Nanobody design against a bacterial acyltransferase

The surface covered by the binder was a patch of loops and strands on a bacterial acyltransferase, with both hydrophobic and polar side chains. The target sequence may represent just one domain of the enzyme. The binder was a nanobody (VHH) with binding loops CDR1, CDR2 and CDR3, and numbering ran sequentially along each chain.

Target sequence: HDLDPANRQSMSYAPIHIGKNVWIGANATVLAGVNIGDGAVVTAGAVVTKDVEPNTIVGGVPAKVIKKIEIKDR

Starting nanobody: QVQLVESGGGLVQAGGSLRLSCAASGSSFSSANLGWYRQAPGKQRELVATISYGGITDYADSVKGRFTISRDNAKNTVYLQMNSLKPEDTAVYYCRHELLEDLILYRYWGQGTQVTVSS

Predicted starting complex, target first:
């Protein structure tokens, strides 16, 4: 496990990728290595442990799919 | 209900700069995701830049490094600073305001402001 502070040069980092037009609610947490697809919605307080498909709303701890996004133009 | 008013467009020489502003009326600006889109004659409206309510920005590849989106929640205003302008940037620029309520994403658009970049 390469998380020893004394050997930071050997640490690896799993980036988070957030797509375009994503909505992330207050106090949501996204774990390392997760990809969030374009147009996804992460509701407030969610803990995202797995990739989120595009145009999908997720919520809860751990986050789960709630539904596909519904858009209303005004 | 949200109303959006863009300003700051105009005619500018290539290599020049403009700053667009979009003032929003209505509640919930600090909770909104904001963006700038543009539409050139005969083309589809395309994304230019977005800024989330938490300050996360994203840019189209064609403007990356030249344009900067920012927001001022105290003034209910989103800005687009456009530097190193090219004739290809000529378009009507539209402000977009998105709000999530009851798991429905509401979108509001401004009327647009013309940007013309001459060679």
């Amino acid at each position: 496990h390469d998380l020893d502070p004394a050997n930071r040069q050997s640490m690896s980092y799993a980036p988070i990728h957030i797509g375009k037009n994503v909505w992330i609610g207050a106090n949501a947490t996204v774990l390392a290595g997760v990809n969030i697809g374009d147009g996804a919605v992460v509701t407030a307080g969610a803990v995202v442990t797995k990739d989120v498909e595009p145009n999908t709303i997720v919520g809860g701890v751990p986050a789960k799919v709630i539904k596909k996004i519904e858009i209303k133009d005004r | 209900q949200v109303q959006l008013v863009e300003s700051g467009g105009g005619l500018v020489q290539a290599g020049g700069s403009l700053r667009l502003s979009c003032a929003a009326s209505g509640s919930s600006f600090s909770s909104a995701n904001l963006g700038w889109y543009r539409q050139a004659p005969g083309k589809q409206r395309e994304l230019v830049a977005t800024i989330s309510y938490g300050g996360i920005t994203d840019y189209a590849d064609s403007v990356k490094g030249r344009f900067t989106i920012s927001r001022d929640n105290a003034k209910n205003t989103v800005y687009l600073q456009m530097n190193s302008l090219k004739p290809e940037d000529t378009a009507v620029y539209y402000c977009r305001h998105e709000l999530l309520e009851d798991l429905i994403l509401y979108r509001y658009w401004g009327q647009g402001t013309q940007v013309t970049v001459s060679s």

All structures and effects on binding described here came from computation, and none was measured. Each candidate was made from the baseline, meaning the best design so far. The first baseline was the starting nanobody, which could not be placed on the target with confidence.

The first candidate combined S31I and A32W in CDR1, D58Q in CDR2 and R96N in CDR3, and predicted binding went down. The changes added hydrophobic bulk and removed two charges. Neither design had a reliable position on the target, so contacts could not explain the decline, and the changes were dropped.

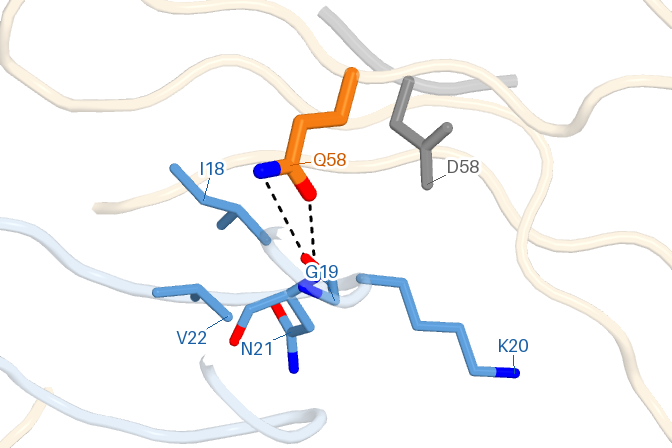
Binder change D58Q near target Ile18 to Val22, with the old side chain in gray, the new one in orange and target residues in blue. Throughout, dashed lines are the polar contacts of just the one model drawn; the text counts only contacts that most of the models share.

In the variant with E98D, L100V, I104S and Y106F, predicted recognition of the target was poorer than in the baseline. All four changes made CDR3 side chains smaller. The binding mode remained uncertain, no single change could be blamed, and the baseline stood.

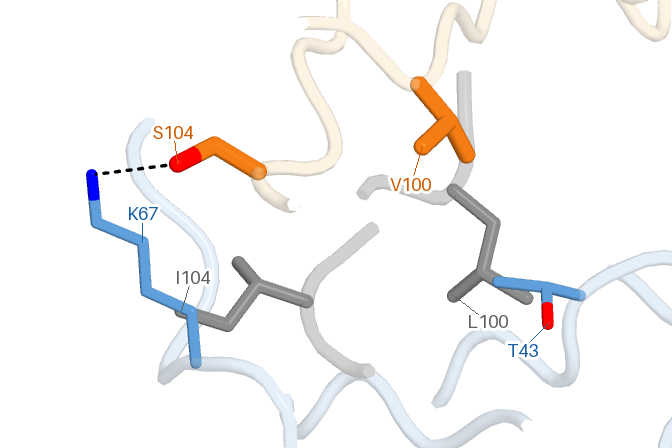
Binder changes L100V and I104S with target Thr43 and Lys67, the old binder superimposed on the new pose.

In the presence of I104T and R107D, modelled binding appeared diminished. One CDR3 side chain became more polar and another reversed its charge, but there was no dependable interface in which to interpret either. Both were discarded.

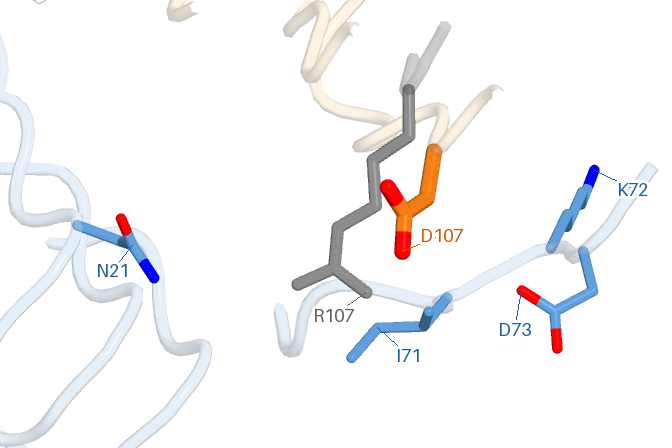
Binder change R107D with target Asn21, Ile71, Lys72 and Asp73.

Introducing Y53F, D58Y, L100Y and I104K gave looser predicted binding. This set removed a hydroxyl and an acid from CDR2, added an aromatic ring to both CDR2 and CDR3, and put a positive charge in CDR3. The nanobody again had no clear placement, and the set was not kept.

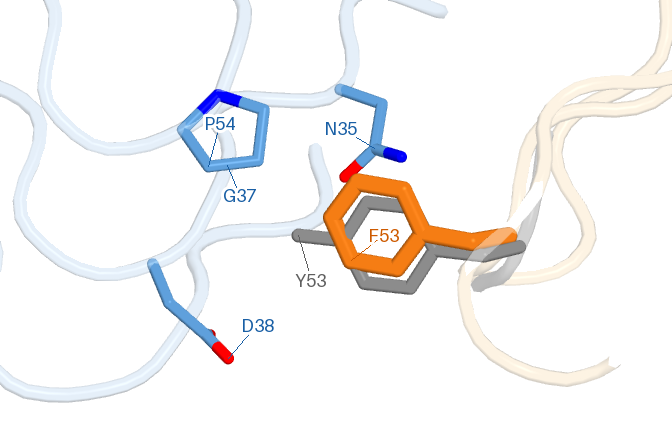
Binder change Y53F with target Asn35, Gly37, Asp38 and Pro54, the old binder superimposed on the new pose.

L103V, compared with the baseline, produced weaker computed binding. Valine kept this CDR3 position hydrophobic while shortening its reach. No trustworthy contacts showed whether reach was the problem, and leucine stayed.

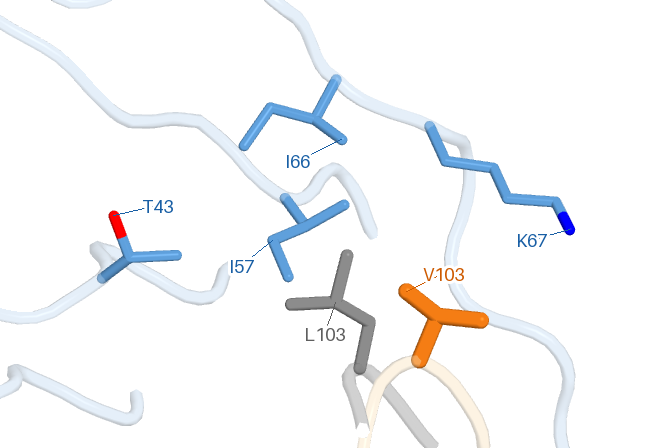
Binder change L103V with target Thr43, Ile57, Ile66 and Lys67.

With L100I, the predicted interaction was undermined. The change only moved a branch within a CDR3 side chain, which suggested that shape mattered here, although the complex was too uncertain to show how. Leucine was retained.

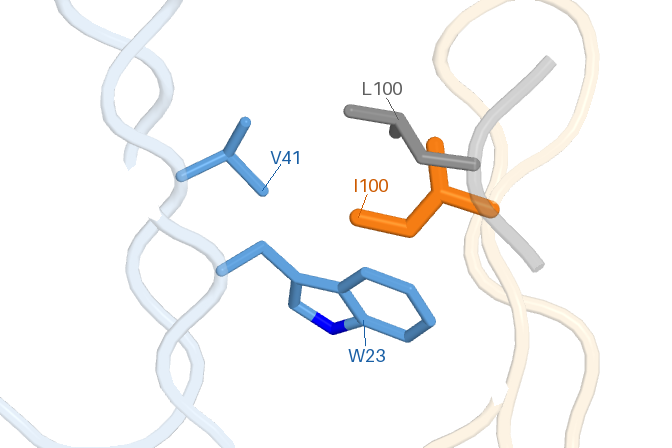
Binder change L100I with target Trp23 and Val41.

For L105P, the direction of predicted binding was downward. Proline restricts the backbone and lacks the amide hydrogen needed to donate a hydrogen bond. Either property might have hurt CDR3, but no reliable structure was available to check, and the change was rejected.

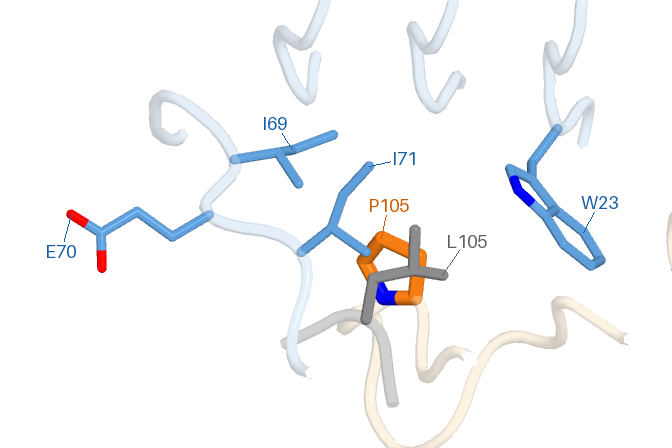
Binder change L105P with target Trp23, Ile69, Glu70 and Ile71.

In the L105I variant, predicted recognition improved over the baseline, and the nanobody now took up a credible position. Binder Ile105 lay against target Ile69 and Ile71, while its backbone formed hydrogen bonds with the backbone of target Glu70 and Lys72, as in paired strands. Isoleucine branches close to the backbone and favors an extended conformation, so it plausibly helped CDR3 line up with the target strand while covering its hydrophobic side chains. This candidate became the baseline.

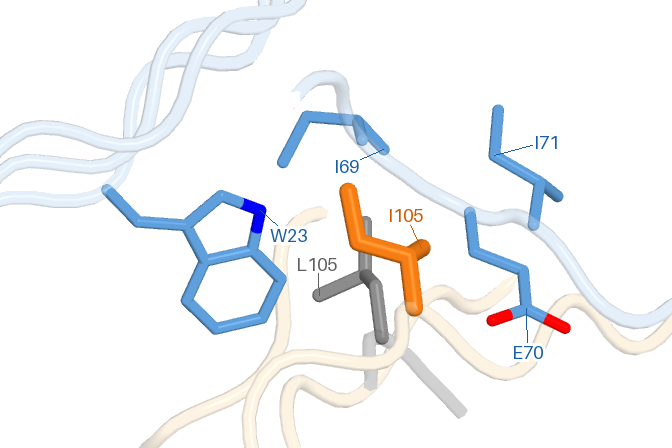
Binder change L105I with target Trp23, Ile69, Glu70 and Ile71.

With N33G, L100M, I105E and Y108W present, modelled binding appeared greatly diminished. In the baseline, binder Asn33 had rested on target Trp23, binder Leu100 on target Trp23 and Val41, and binder Tyr108 on target Arg74. The candidate no longer had a well-defined placement. Putting glutamate where binder Ile105 had met two target isoleucines was a likely cause, since burying a charge is costly, but all four changes affected contact residues. None was kept.

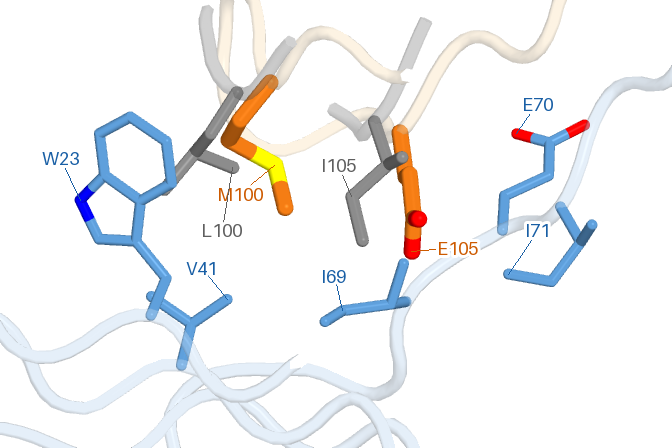
Binder changes I105E and L100M with target Trp23, Val41 and Ile69 to Ile71.

Introducing S52T in CDR2 gave tighter predicted binding. Binder Ser52 had made no consistent contact, whereas threonine sat against target Asn21, and binder Asn33 gained a hydrogen bond to the same residue. The extra methyl group probably filled a small gap beside this polar loop without sacrificing the hydroxyl. S52T was carried forward.

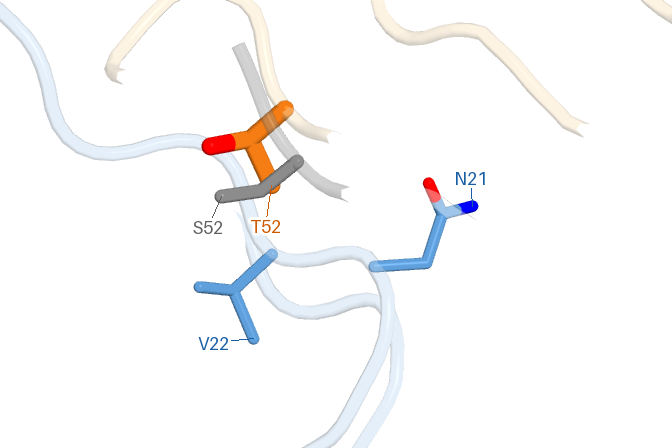
Binder change S52T with target Asn21 and Val22.

S31A, T50I, D58N and I105R, set against the baseline, produced far looser computed binding. Binder Ser31 had grazed target Trp23, while binder Thr50 and Asp58 had touched target Asn21 and Lys20, respectively. Binder Ile105 had been nestled among target Trp23, Ile69 and Ile71. After the changes, the complex could not be modelled with confidence. Arginine seemed a poor match for that hydrophobic cluster, though its effect was not isolated. The baseline stayed as it was.

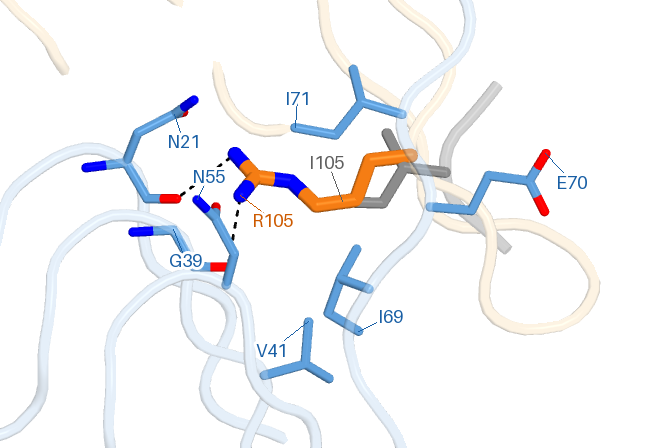
Binder change I105R with target residues including Asn21, Val41, Ile69 and Ile71.

Through G54N, T57I, E98D and L99S together, the predicted interaction was reinforced. In CDR2, Asn54 made a light contact with target Ile24 that glycine had lacked, while binder position 57 had no lasting contact before or after. In CDR3, the shorter Asp98 preserved glutamate's hydrogen bond to target Asn21 and its contact with target Trp23, and Ser99 gave up leucine's faint touch on that tryptophan. These small differences did not clearly explain the gain. All four changes entered the baseline.

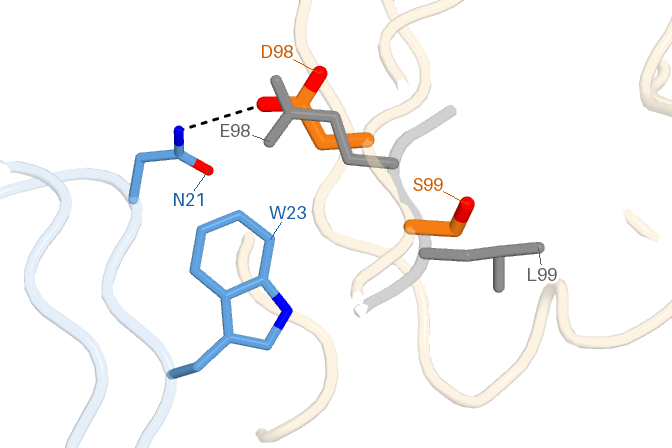
Binder changes E98D and L99S with target Asn21 and Trp23.

For Y53M and D58N in CDR2, predicted binding moved upward. Binder Met53 stayed against target Trp23 but lost the tyrosine's hydrogen bond to the backbone of target Ile24. Binder Asn58 lay against target Lys20, as aspartate had. Nearby, binder Asn33 exchanged its hydrogen bond to target Asn21 for one to that residue's backbone, and binder Thr50 gained contact with the same asparagine. Flexible methionine may have let the loops settle better around the tryptophan, but the credit belonged to the pair, and both were adopted.

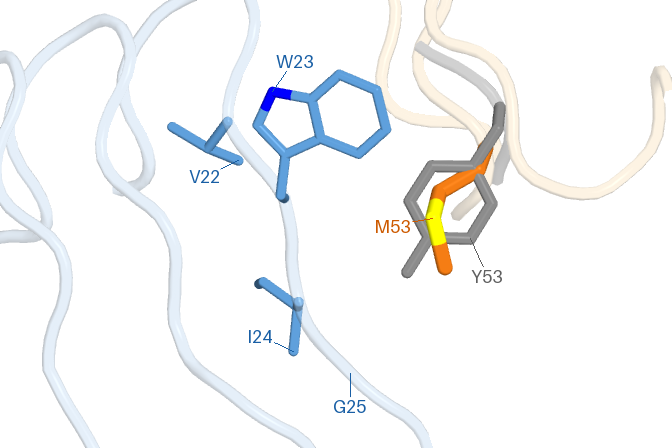
Binder change Y53M with target Val22, Trp23, Ile24 and Gly25.

In the L100K variant, computed recognition was poorer than in the baseline. Lysine reached target Trp23 and Val41 just as leucine had, so the contact partners alone did not explain the loss. A slender, charged side chain was presumably a worse cover for this hydrophobic spot than a branched, nonpolar one. Leucine remained.

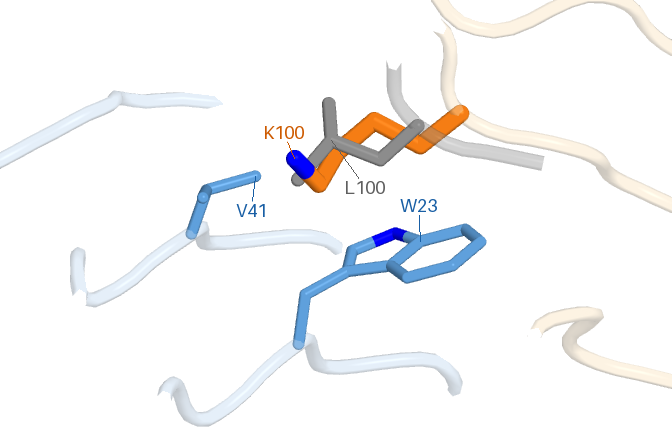
Binder change L100K with target Trp23 and Val41.

In the presence of I105V and R107K, predicted binding appeared sharply reduced. Binder Val105 kept the backbone hydrogen bonds and the contact with target Ile69 but no longer reached target Trp23 or Ile71. Binder Lys107, like arginine, lay on target Ile71 and bonded backbone to backbone with target Lys72 and Arg74. Because the strand pairing survived, thinner hydrophobic packing or the loss of arginine's broad guanidinium group could have been responsible. Neither change was kept.

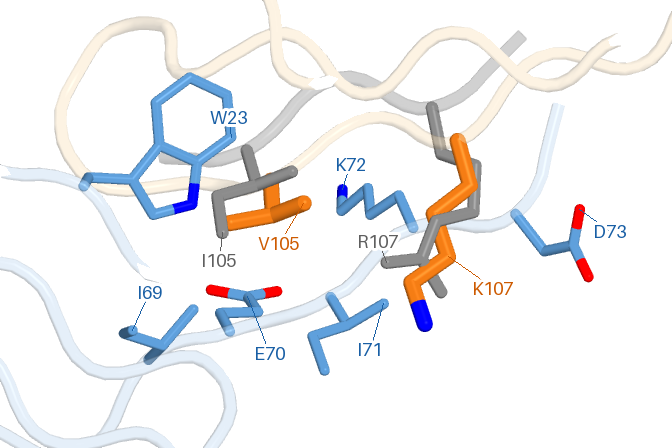
Binder changes I105V and R107K with target Trp23 and Ile69 to Asp73.

Introducing A32P, N33Q, S99R and L100V led to much looser predicted binding, and the nanobody's placement became uncertain. Binder Asn33 had formed hydrogen bonds to the backbone of target Asn21 and Val22. All four original residues had bordered target Trp23, though binder Ala32 and Ser99 only brushed it. A longer amide at position 33 might have spoiled the hydrogen bonds, and the other changes could have disturbed the fit around the ring. The whole set was dropped.

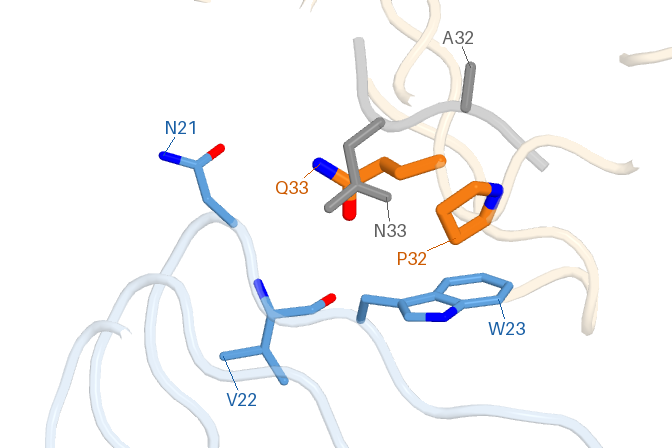
Binder changes N33Q and A32P with target Asn21, Val22 and Trp23.

I56V and I105V, compared with the baseline, produced roughly equivalent predicted binding. In CDR2, Val56 lost isoleucine's contact with target Ile18. Binder Val105 lost target Trp23 but this time held both target Ile69 and Ile71, along with the backbone bonds. Valine could therefore be tolerated, which suggested that the large loss with I105V and R107K involved the lysine or the combination. The baseline was left unchanged.

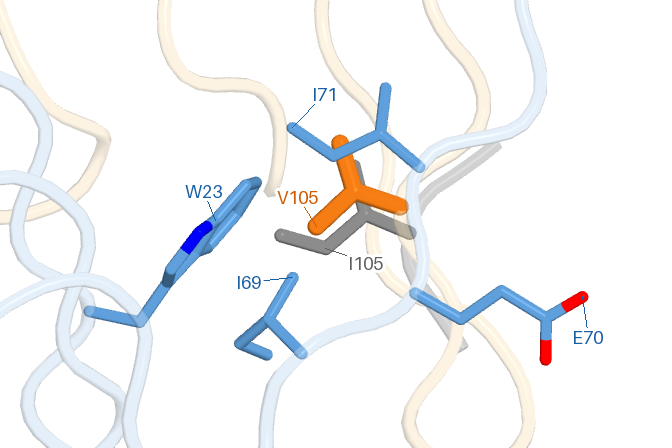
Binder change I105V with target Trp23, Ile69, Glu70 and Ile71.

The best design overall was the candidate that added Y53M and D58N to the earlier L105I, S52T, G54N, T57I, E98D and L99S. It was predicted to bind far better than the starting nanobody, with moderate confidence in the modelled interface.

Final nanobody: QVQLVESGGGLVQAGGSLRLSCAASGSSFSSANLGWYRQAPGKQRELVATITMNGIINYADSVKGRFTISRDNAKNTVYLQMNSLKPEDTAVYYCRHDSLEDLIIYRYWGQGTQVTVSS

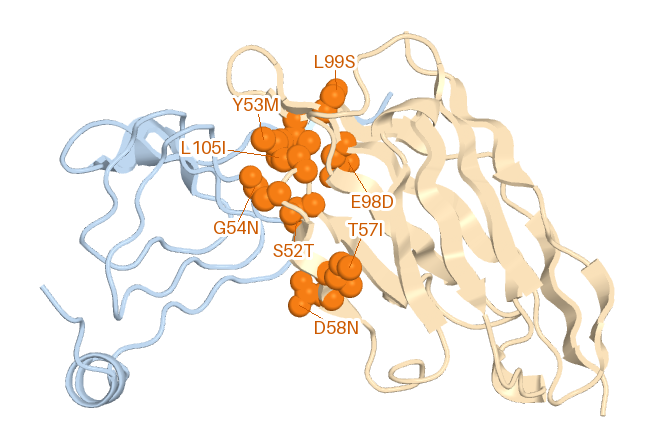
The whole final complex, with the target in pale blue, the binder in pale orange and side chains that differ from the start as orange spheres.

The predictions favored a binder whose CDR3 paired with target Glu70 to Arg74 through the backbone of binder positions 105 and 107. Position 105 did best with a hydrophobic side chain branched near the backbone: isoleucine beat leucine, and valine was tolerated in one of two combinations. Arginine was the safer choice at 107. Around them, binder Leu103 covered target Ile57, and binder Ile104, Tyr106 and Tyr108 lay along target Glu70, Lys72 and Arg74.

The predictions also favored enclosing target Trp23 with the binder's nonpolar Met53, Leu100 and Ile105, flanked by Asn33 and Asp98. The adjoining target loop suited compact polar side chains, with binder Asn33 and Asn54 bonding to its backbone, binder Thr50 and Thr52 against target Asn21, and binder Asn58 against target Lys20. They disfavored proline at binder position 105, valine at 103, and lysine or isoleucine at 100. On the weaker evidence of combined changes, they also argued against placing a charge at 105 or replacing binder Asn33.